Editing a minibinder against uridine phosphorylase

The binder covered a patch of uridine phosphorylase formed by the side of a helix, neighbouring strands and a long loop. This surface mixed positively charged side chains with small hydrophobic residues and an accessible tyrosine.

Target sequence: MAAQVRFTPEMFINYFVKQRNISVEEIGVAPTVIGSWSGGLIRSLVKATGATVSEHWLYGTNRPLYTGRVHGKPVSFICFPVGAPGTIMMMEEMIACGAKTFIGVGFAGSLQPHIPIGSFIIPTHCIAEEGTSKHYTEAGEVEMKPSTRLLDKLTKTCRQAGRKYFTGLQWTTDAIYQEYIDKIERYREQGVLGVDMETSAMYALGQLRNVEVCNLLVVSDEVWHNWNPGFHGDALQEAVQAAQKVVLQTIS

Starting minibinder, 64 residues: MFDYYDDFDFKDEDDVEFLAENFKVYFKSGYLTEDEKEMIRAQIRIFIKLRGGDDSLVDKYFNF

Here is the predicted structure of the unmutated complex.
């Protein structure tokens, strides 16, 4: 007998809409979602697209949902909670509302000397060191990999934009202040490109739910040597603007 | 509290307008009593001012 859960995100959405006397469609989640962990990045995308806030979103104004049209297609924009648990919880609820495609756009630390601040990382494999992804990989025996369709579109779009990008192994961790030097060196030698806090779990969720997921991560700092932050540099700022354009073009 | 808004520059007119639009839409939703709306308006004005927001920007955009 297959393992059963006590409650599902669909059960929660059904409860939510009954309590508010609305339909699931009135929540306003589009089939395609662009998510980030940077509020400023989401606000820039919302301004560029003319997307508007949903009045019926689950989390109200604390974490607004925006929906608009990009190249004639409906698209939602959301700033996820930092970390795999919150990101996955919200993605599950959006899937229950009809989301089928997610592109995450955010930041990563670089483990490789040849991948400097402002480069793009598009993870294709993951080392999971967060507590969420195992619940998804074990449930369906799925791998932590992106949608091949989104991966192909993102990389093609990066090439067309002339952007330096790298595909490969990503490290995802709950504990950014416990990135030990010897572990970083071992992961670098294994070819790990970058480190973030959500990707492995997002990819596992996508595989389990048959939802397309792929992340575009801009290198914001370097960890392969003495910590080198780039958070306020012009190169990072220009790369973030380019990443916004790439993501919008990819969903066309 | 408003962690999505933590990187807002409350001296920037566009950021204040963005915040106001989010709450204005929510106030129109019908989920709040008039007393609840009044309480939230007061809290938002205090929050913006504590974060360095300008009184003129608050008055311009949070007049609902």
């Amino acid at each position: 007998m297959a393992a059963q859960v006590r409650f599902t995100p669909e059960m929660f959405i059904n409860y939510f809409v009954k309590q508010r006397n609305i339909s699931v469609e009135e929540i306003g989640v589009a089939p395609t979602v662009i998510g980030s962990w940077s509020g400023g990045l989401i606000r820039s995308l919302v301004k560029a697209t003319g997307a508007t806030v949903s009045e019926h979103w689950l989390y109200g104004t604390n974490r607004p949902l925006y929906t608009g049209r990009v190249h004639g297609k409906p698209v939602s924009f959301i700033c996820f909670p930092v970390g795999a648990p919150g990101t996955i919880m919200m993605m599950e609820e959006m899937i229950a509302c009809g989301a089928k495609t997610f592109i995450g756009v955010g930041f990563a630390g670089s483990l490789q000397p040849h991948i400097p601040i402002g480069s793009f990382i598009i993870p294709t494999h993951c080392i999971a060191e967060e507590g969420t992804s195992k619940h998804y990989t074990e449930a369906g025996e799925v791998e932590m990999k992106p949608s091949t369709r989104l991966l192909d579109k993102l990389t093609k779009t990066c090439r067309q934009a002339g952007r330096k990008y790298f595909t490969g192994l990503q490290w995802t961790t709950d504990a950014i202040y416990q990135e030990y030097i010897d572990k970083i060196e071992r992961y670098r030698e294994q070819g790990v490109l970058g480190v973030d806090m959500e990707t492995s779990a997002m990819y596992a969720l996508g595989q389990l739910r048959n939802v397309e997921v792929c992340n575009l991560l801009v290198v914001s700092d370097e960890v392969w040597h003495n910590w080198n932050p780039g958070f306020h540099g012009d190169a990072l700022q220009e790369a973030v603007q380019a990443a916004q354009k790439v993501v919008l073009q990819t969903i066309s | 509290m408003f962690d999505y808004y933590d990187d807002f520059d409350f001296k920037d007119e566009d950021d204040v307008e963005f915040l106001a639009e989010n709450f204005k839409v929510y106030f129109k939703s019908g989920y709040l009593t008039e007393d609840e709306k009044e309480m939230i308006r007061a809290q938002i004005r205090i929050f913006i001012k504590l974060r360095g927001g300008d009184d003129s920007l608050v008055d311009k955009y949070f007049n609902f």

All structures were computed rather than measured, and each outcome was likewise inferred from a prediction of the interface.

In the starting design, the binder's N-terminal loop gathered around target R43: Y4 and F8 lay against the arginine, and D7 formed a salt bridge with it. From the binder's first helix, F18 and N22 met target Y66, V25 rested on target V53 and E55, and F23 and Y26 covered target T61. Beyond that helix, binder Y31 reached target R20 and H56. Each mutant below was made by editing the running best, which at first was this design.

1. By the model's reckoning, the F8->M + E21->I mutant was about as good a binder as the running best, and it was not kept. Methionine lay against target R43 as phenylalanine had, suggesting that this loop position did not need a ring. At position 21, in the first helix, both glutamate and isoleucine only grazed target V53.

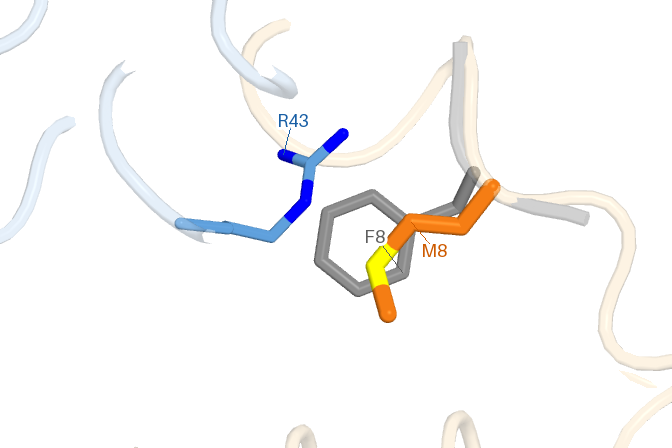
F8->M beside target R43, with the old side chain in gray, the new one in orange and the target in blue. Dashes in these pictures mark polar contacts in a single prediction; the discussion ignores those that don't recur across predictions.

2. The binder with F8->E + D15->Q was predicted to be a far weaker hit than the running best. F8 had leaned on target R43, while D15 had brushed target R43 and K47. The mutant could not be placed reliably, so its contacts were unknown. Glutamate might seem a natural partner for arginine, but nonpolar contact may have mattered more here, although the two edits were not separated.

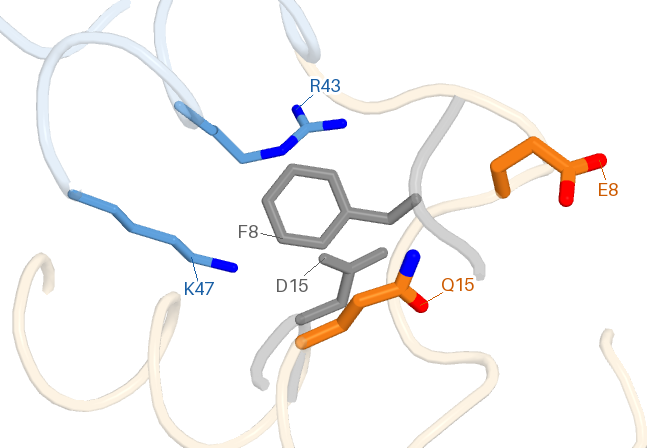
F8->E + D15->Q laid onto the earlier design's pose, with target R43 and K47.

3. With F8->M + N22->D, the binder was predicted to grip the target better, and it became the running best. M8 stayed against target R43. D22 preserved the asparagine's packing and hydrogen bond with target Y66 and also met target V53. Elsewhere, binder Y4 gained a backbone hydrogen bond with target N62, and binder Y26 touched target V53 and bonded to the backbone of target G60, while binder Y5 lost its bond to target T61. A carboxylate may accept the tyrosine's hydrogen bond better than an amide does, but N22->D was never tried alone.

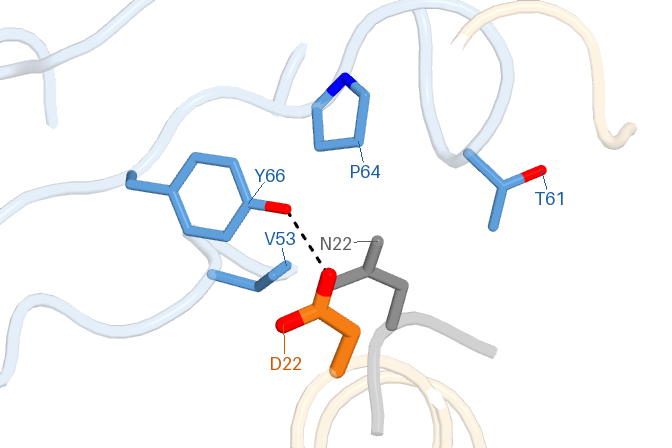
N22->D among target V53, T61, P64 and Y66.

4. The D9->N + V25->A mutant brought no clear gain or loss in predicted binding and was set aside. Position 9 made no lasting contact in either form. Alanine still touched target V53 but fell short of target E55, and the newly gained contacts of binder Y4 and Y26 disappeared. Those contacts, and the full bulk of valine, therefore seemed dispensable.

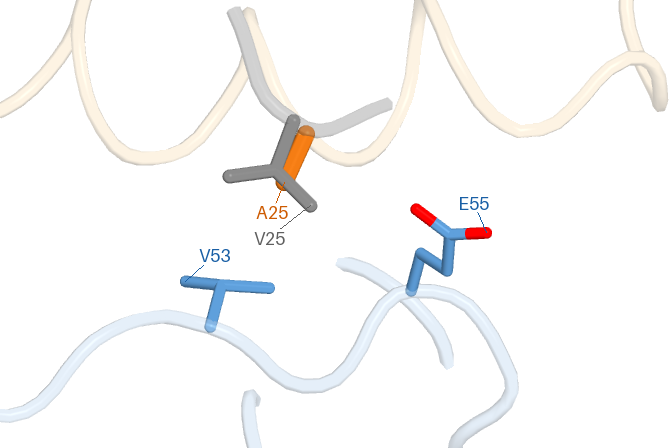
V25->A beside target V53 and E55.

5. Owing to M1->H + D7->N + V25->H, the modelled interaction was severely undermined, and no dependable complex emerged. M1 had made backbone hydrogen bonds with target T61 and N62, D7 had paired with target R43, and V25 had rested on target V53 and E55. Neutral asparagine cannot form a salt bridge, and histidine might have crowded the valine's site, but any of the three edits could have contributed.

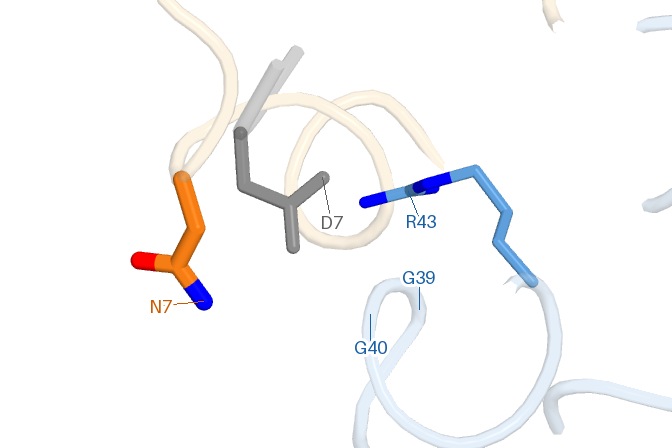
D7->N laid onto the earlier design's pose, with target G39, G40 and R43.

6. The Y4->F mutant was computed to be roughly on par with the running best, so tyrosine stayed. Losing the hydroxyl removed a hydrogen bond to target Y66. The ring nevertheless remained among target G39, R43, P64, Y66 and C79 and added target I42, while binder D3 came against target N62. The value of position 4 appeared to lie mainly in the ring that filled this pocket.

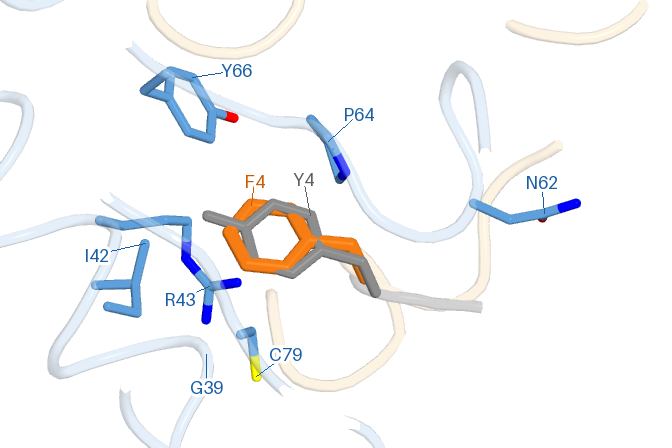
Y4->F among target G39, I42, R43, N62, P64, Y66 and C79.

7. The model judged the L19->M mutant a stronger binder than the running best, and the edit was carried forward. Neither side chain made steady contact with the target. Binder D15, a helical turn away, gained a salt bridge with target K47, while binder Y4 lost its backbone bond with target N62. Flexible methionine may have let the first helix settle differently, though the contacts gave no direct explanation.

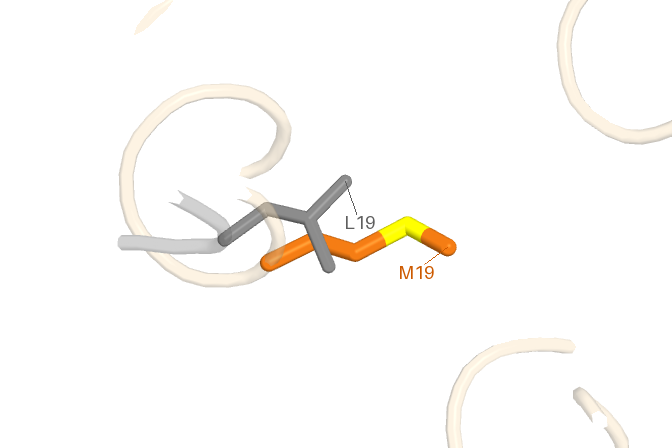
L19->M, with no target residue close enough to be drawn.

8. The binder with M8->A + D9->N + D55->L was predicted to be a comparable hit to the running best and was not adopted. Positions 9 and 55 stayed clear of the target before and after. Alanine kept only a trace of methionine's contact with target R43, and binder S29 lost its contact with target E55. A large side chain at position 8 thus seemed unnecessary, making lost packing alone an unlikely explanation for mutant 2.

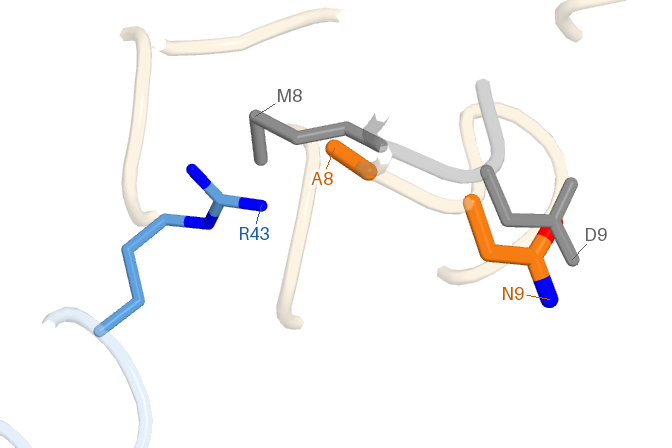
M8->A + D9->N with target R43.

9. With Y26->K, the binder was expected to grip the target worse. Tyrosine, in the first helix, had lain against target T61, which lysine only skimmed. The effect spread along the chain: binder S29 left target E55, and binder Y31 lost its packing with target R20 and its hydrogen bond to target H56. The broad ring probably seated this end of the helix better than a flexible, charged chain could.

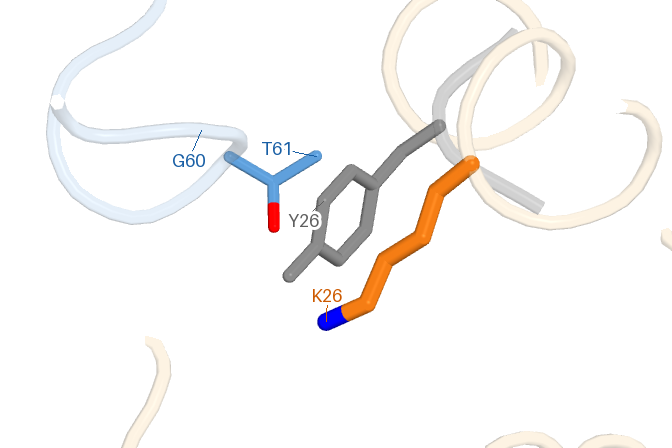
Y26->K beside target G60 and T61.

10. The D14->N + F18->W + Y26->N mutant was dropped, with far worse predicted binding and no trustworthy placement. D14 had made no regular contact, but F18 had fitted among target R43, V46, K47 and Y66, and Y26 had covered target T61. Tryptophan may have been too large for the first of these sites and asparagine too small for the second; their shares could not be told apart.

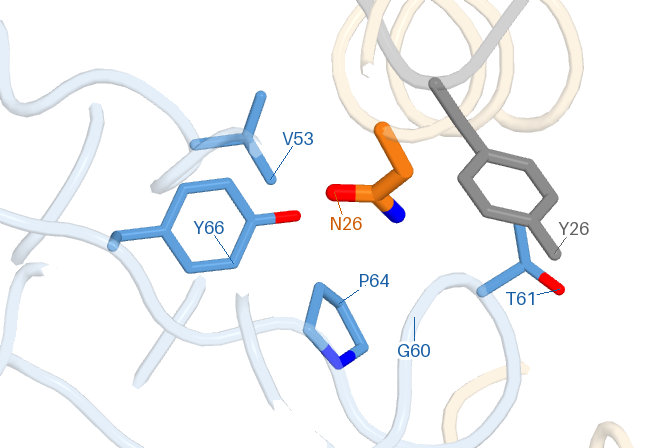
Y26->N with target V53, G60, T61, P64 and Y66.

11. As a result of Y26->H, the predicted interaction was weakened. Histidine still lay against target T61, yet binder D15 lost its salt bridge with target K47, and binder Y31 no longer packed against target H56. Together with the lysine mutant, this suggested that touching the threonine was not enough, and that the larger tyrosine ring helped hold other contacts in place.

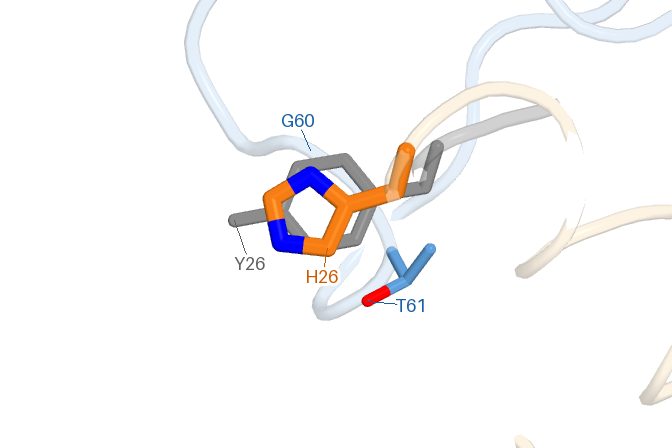
Y26->H beside target G60 and T61.

12. The M1->E + D22->E mutant was computed to bind far more loosely than the running best. Position 1 lost its backbone hydrogen bond with target N62. E22 kept the bond to target Y66 and reached target V53, but binder F18 came away from target V46 and K47, and binder D15 lost its salt bridge. The extra methylene of glutamate may have displaced the helix, although the terminal edit could also have been responsible.

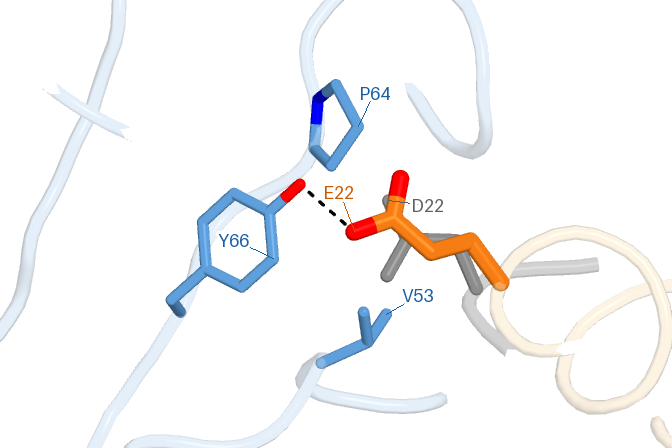
D22->E with target V53, P64 and Y66.

13. In the model's estimate, the F23->R + V25->M + Y31->H mutant was a far weaker binder than the running best. Its position on the target was uncertain. F23 had covered target T61, V25 had met target V53 and E55, and Y31 had engaged target R20 and H56. Exchanging two large rings for more polar groups while lengthening the valine plausibly spoiled the fit along the target's long loop.

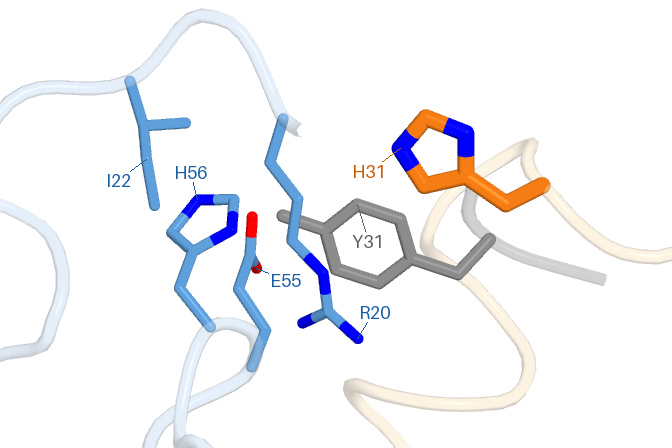
Y31->H laid onto the earlier design's pose, with target R20, I22, E55 and H56.

14. The binder with D15->E + E38->K + I46->E was predicted to be a stronger hit, and it became the running best. The contacts did not explain why. E15 merely brushed target K47, where aspartate had formed a salt bridge, and positions 38 and 46 in the second helix had no steady target contact in either form. An effect on the binder's own fold or charge distribution was possible, and the salt bridge was apparently not essential.

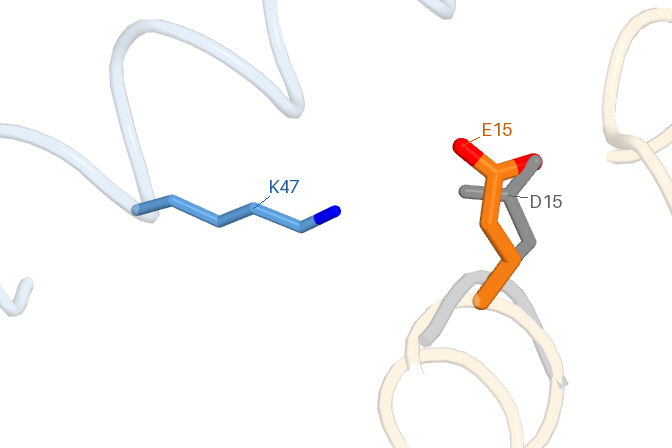
D15->E beside target K47.

15. With M8->D + S29->Y + Y31->G, the binder's predicted grip was far worse, and no reliable arrangement was found. M8 had lain on target R43, S29 on target E55, and Y31 on target R20 and H56. Glycine removed that last side chain entirely, while tyrosine added bulk at position 29. As in mutant 2, an acid at position 8 accompanied a large loss without being isolated as its cause.

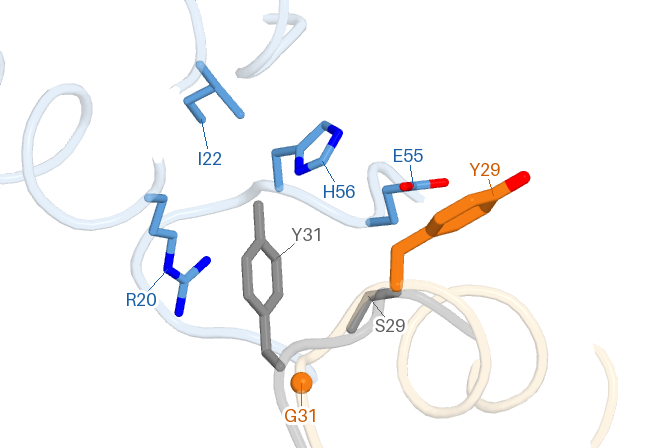
S29->Y + Y31->G laid onto the earlier design's pose, with target R20, I22, E55 and H56.

16. The Y4->F + D22->Q + S29->N mutant was discarded, being expected to bind far worse. F4 again filled its pocket without bonding to target Y66, Q22 kept its own bond to that tyrosine, and N29 traded packing on target E55 for a hydrogen bond to its backbone. Binder Y5 gained a bond to target T61, while binder D7 lost one to target G40. Since Y4->F alone had been tolerated earlier, suspicion fell on the longer, neutral residue at 22, the edit at 29, or the combination.

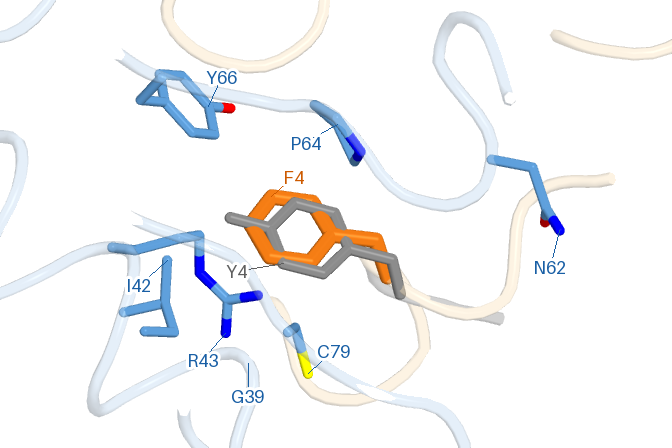
Y4->F with target G39, I42, R43, N62, P64, Y66 and C79.

17. Because of Y31->N, the modelled interaction was undermined. Asparagine still touched target R20 but lost both the packing and the hydrogen bond with target H56. Although an amide can form hydrogen bonds, it was probably too short to span the two target residues from this loop as tyrosine had.

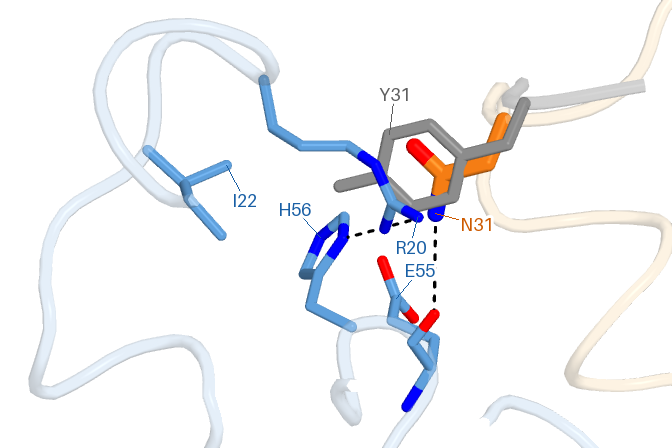
Y31->N with target R20, I22, E55 and H56.

18. The Y5->H + M8->I + D22->M mutant was predicted to be a far looser binder than the running best and could not be positioned with confidence. Y5 had only grazed the target, M8 had rested on target R43, and D22 had bonded to target Y66. Methionine is a poor substitute for a carboxylate in such a bond, which offered one explanation, though the two loop edits could not be excluded.

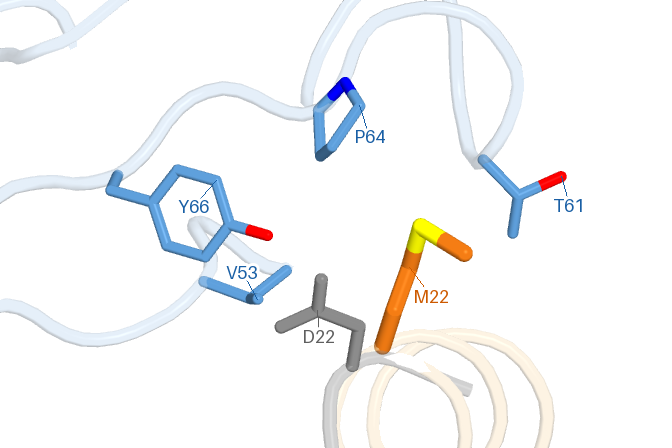
D22->M with target V53, T61, P64 and Y66.

The overall best was mutant 14, which carried F8->M + D15->E + L19->M + N22->D + E38->K + I46->E relative to the start. Its interface was modelled with confidence, and its predicted binding was far better than that of the starting design.

Final sequence: MFDYYDDMDFKDEDEVEFMAEDFKVYFKSGYLTEDEKKMIRAQIREFIKLRGGDDSLVDKYFNF

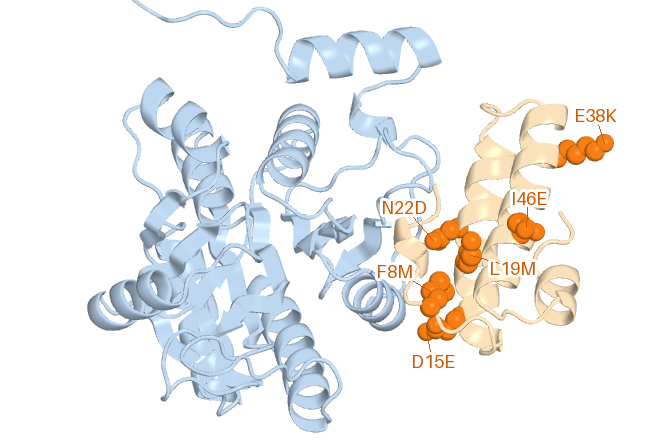
The whole final complex, with the target in pale blue, the binder in pale orange and the side chains that differ from the start as orange spheres.

Against this target, the predictions favored a spread of aromatic side chains supported by two short acids. Binder position 4 suited a ring, either tyrosine or phenylalanine, in the pocket beside target P64 and C79. Tyrosine was preferred at position 26, over target T61, and at position 31, between target R20 and H56; single edits supported both choices. Binder F18 against the target helix, F23 on target T61 and D7 paired with target R43 also appeared worth preserving, although they were changed only in combination. With the same caution, position 22 favored aspartate facing target Y66, since every mutant with a longer residue there fared far worse.

The predictions tolerated alanine at binder positions 8 and 25, and they showed that an edit without direct contact, such as L19->M, could help. They argued against smaller or charged replacements for the tyrosines at 26 and 31 and, less certainly, against an acid at 8, a bulkier ring at 18, a neutral residue at 7 or a longer side chain at 22.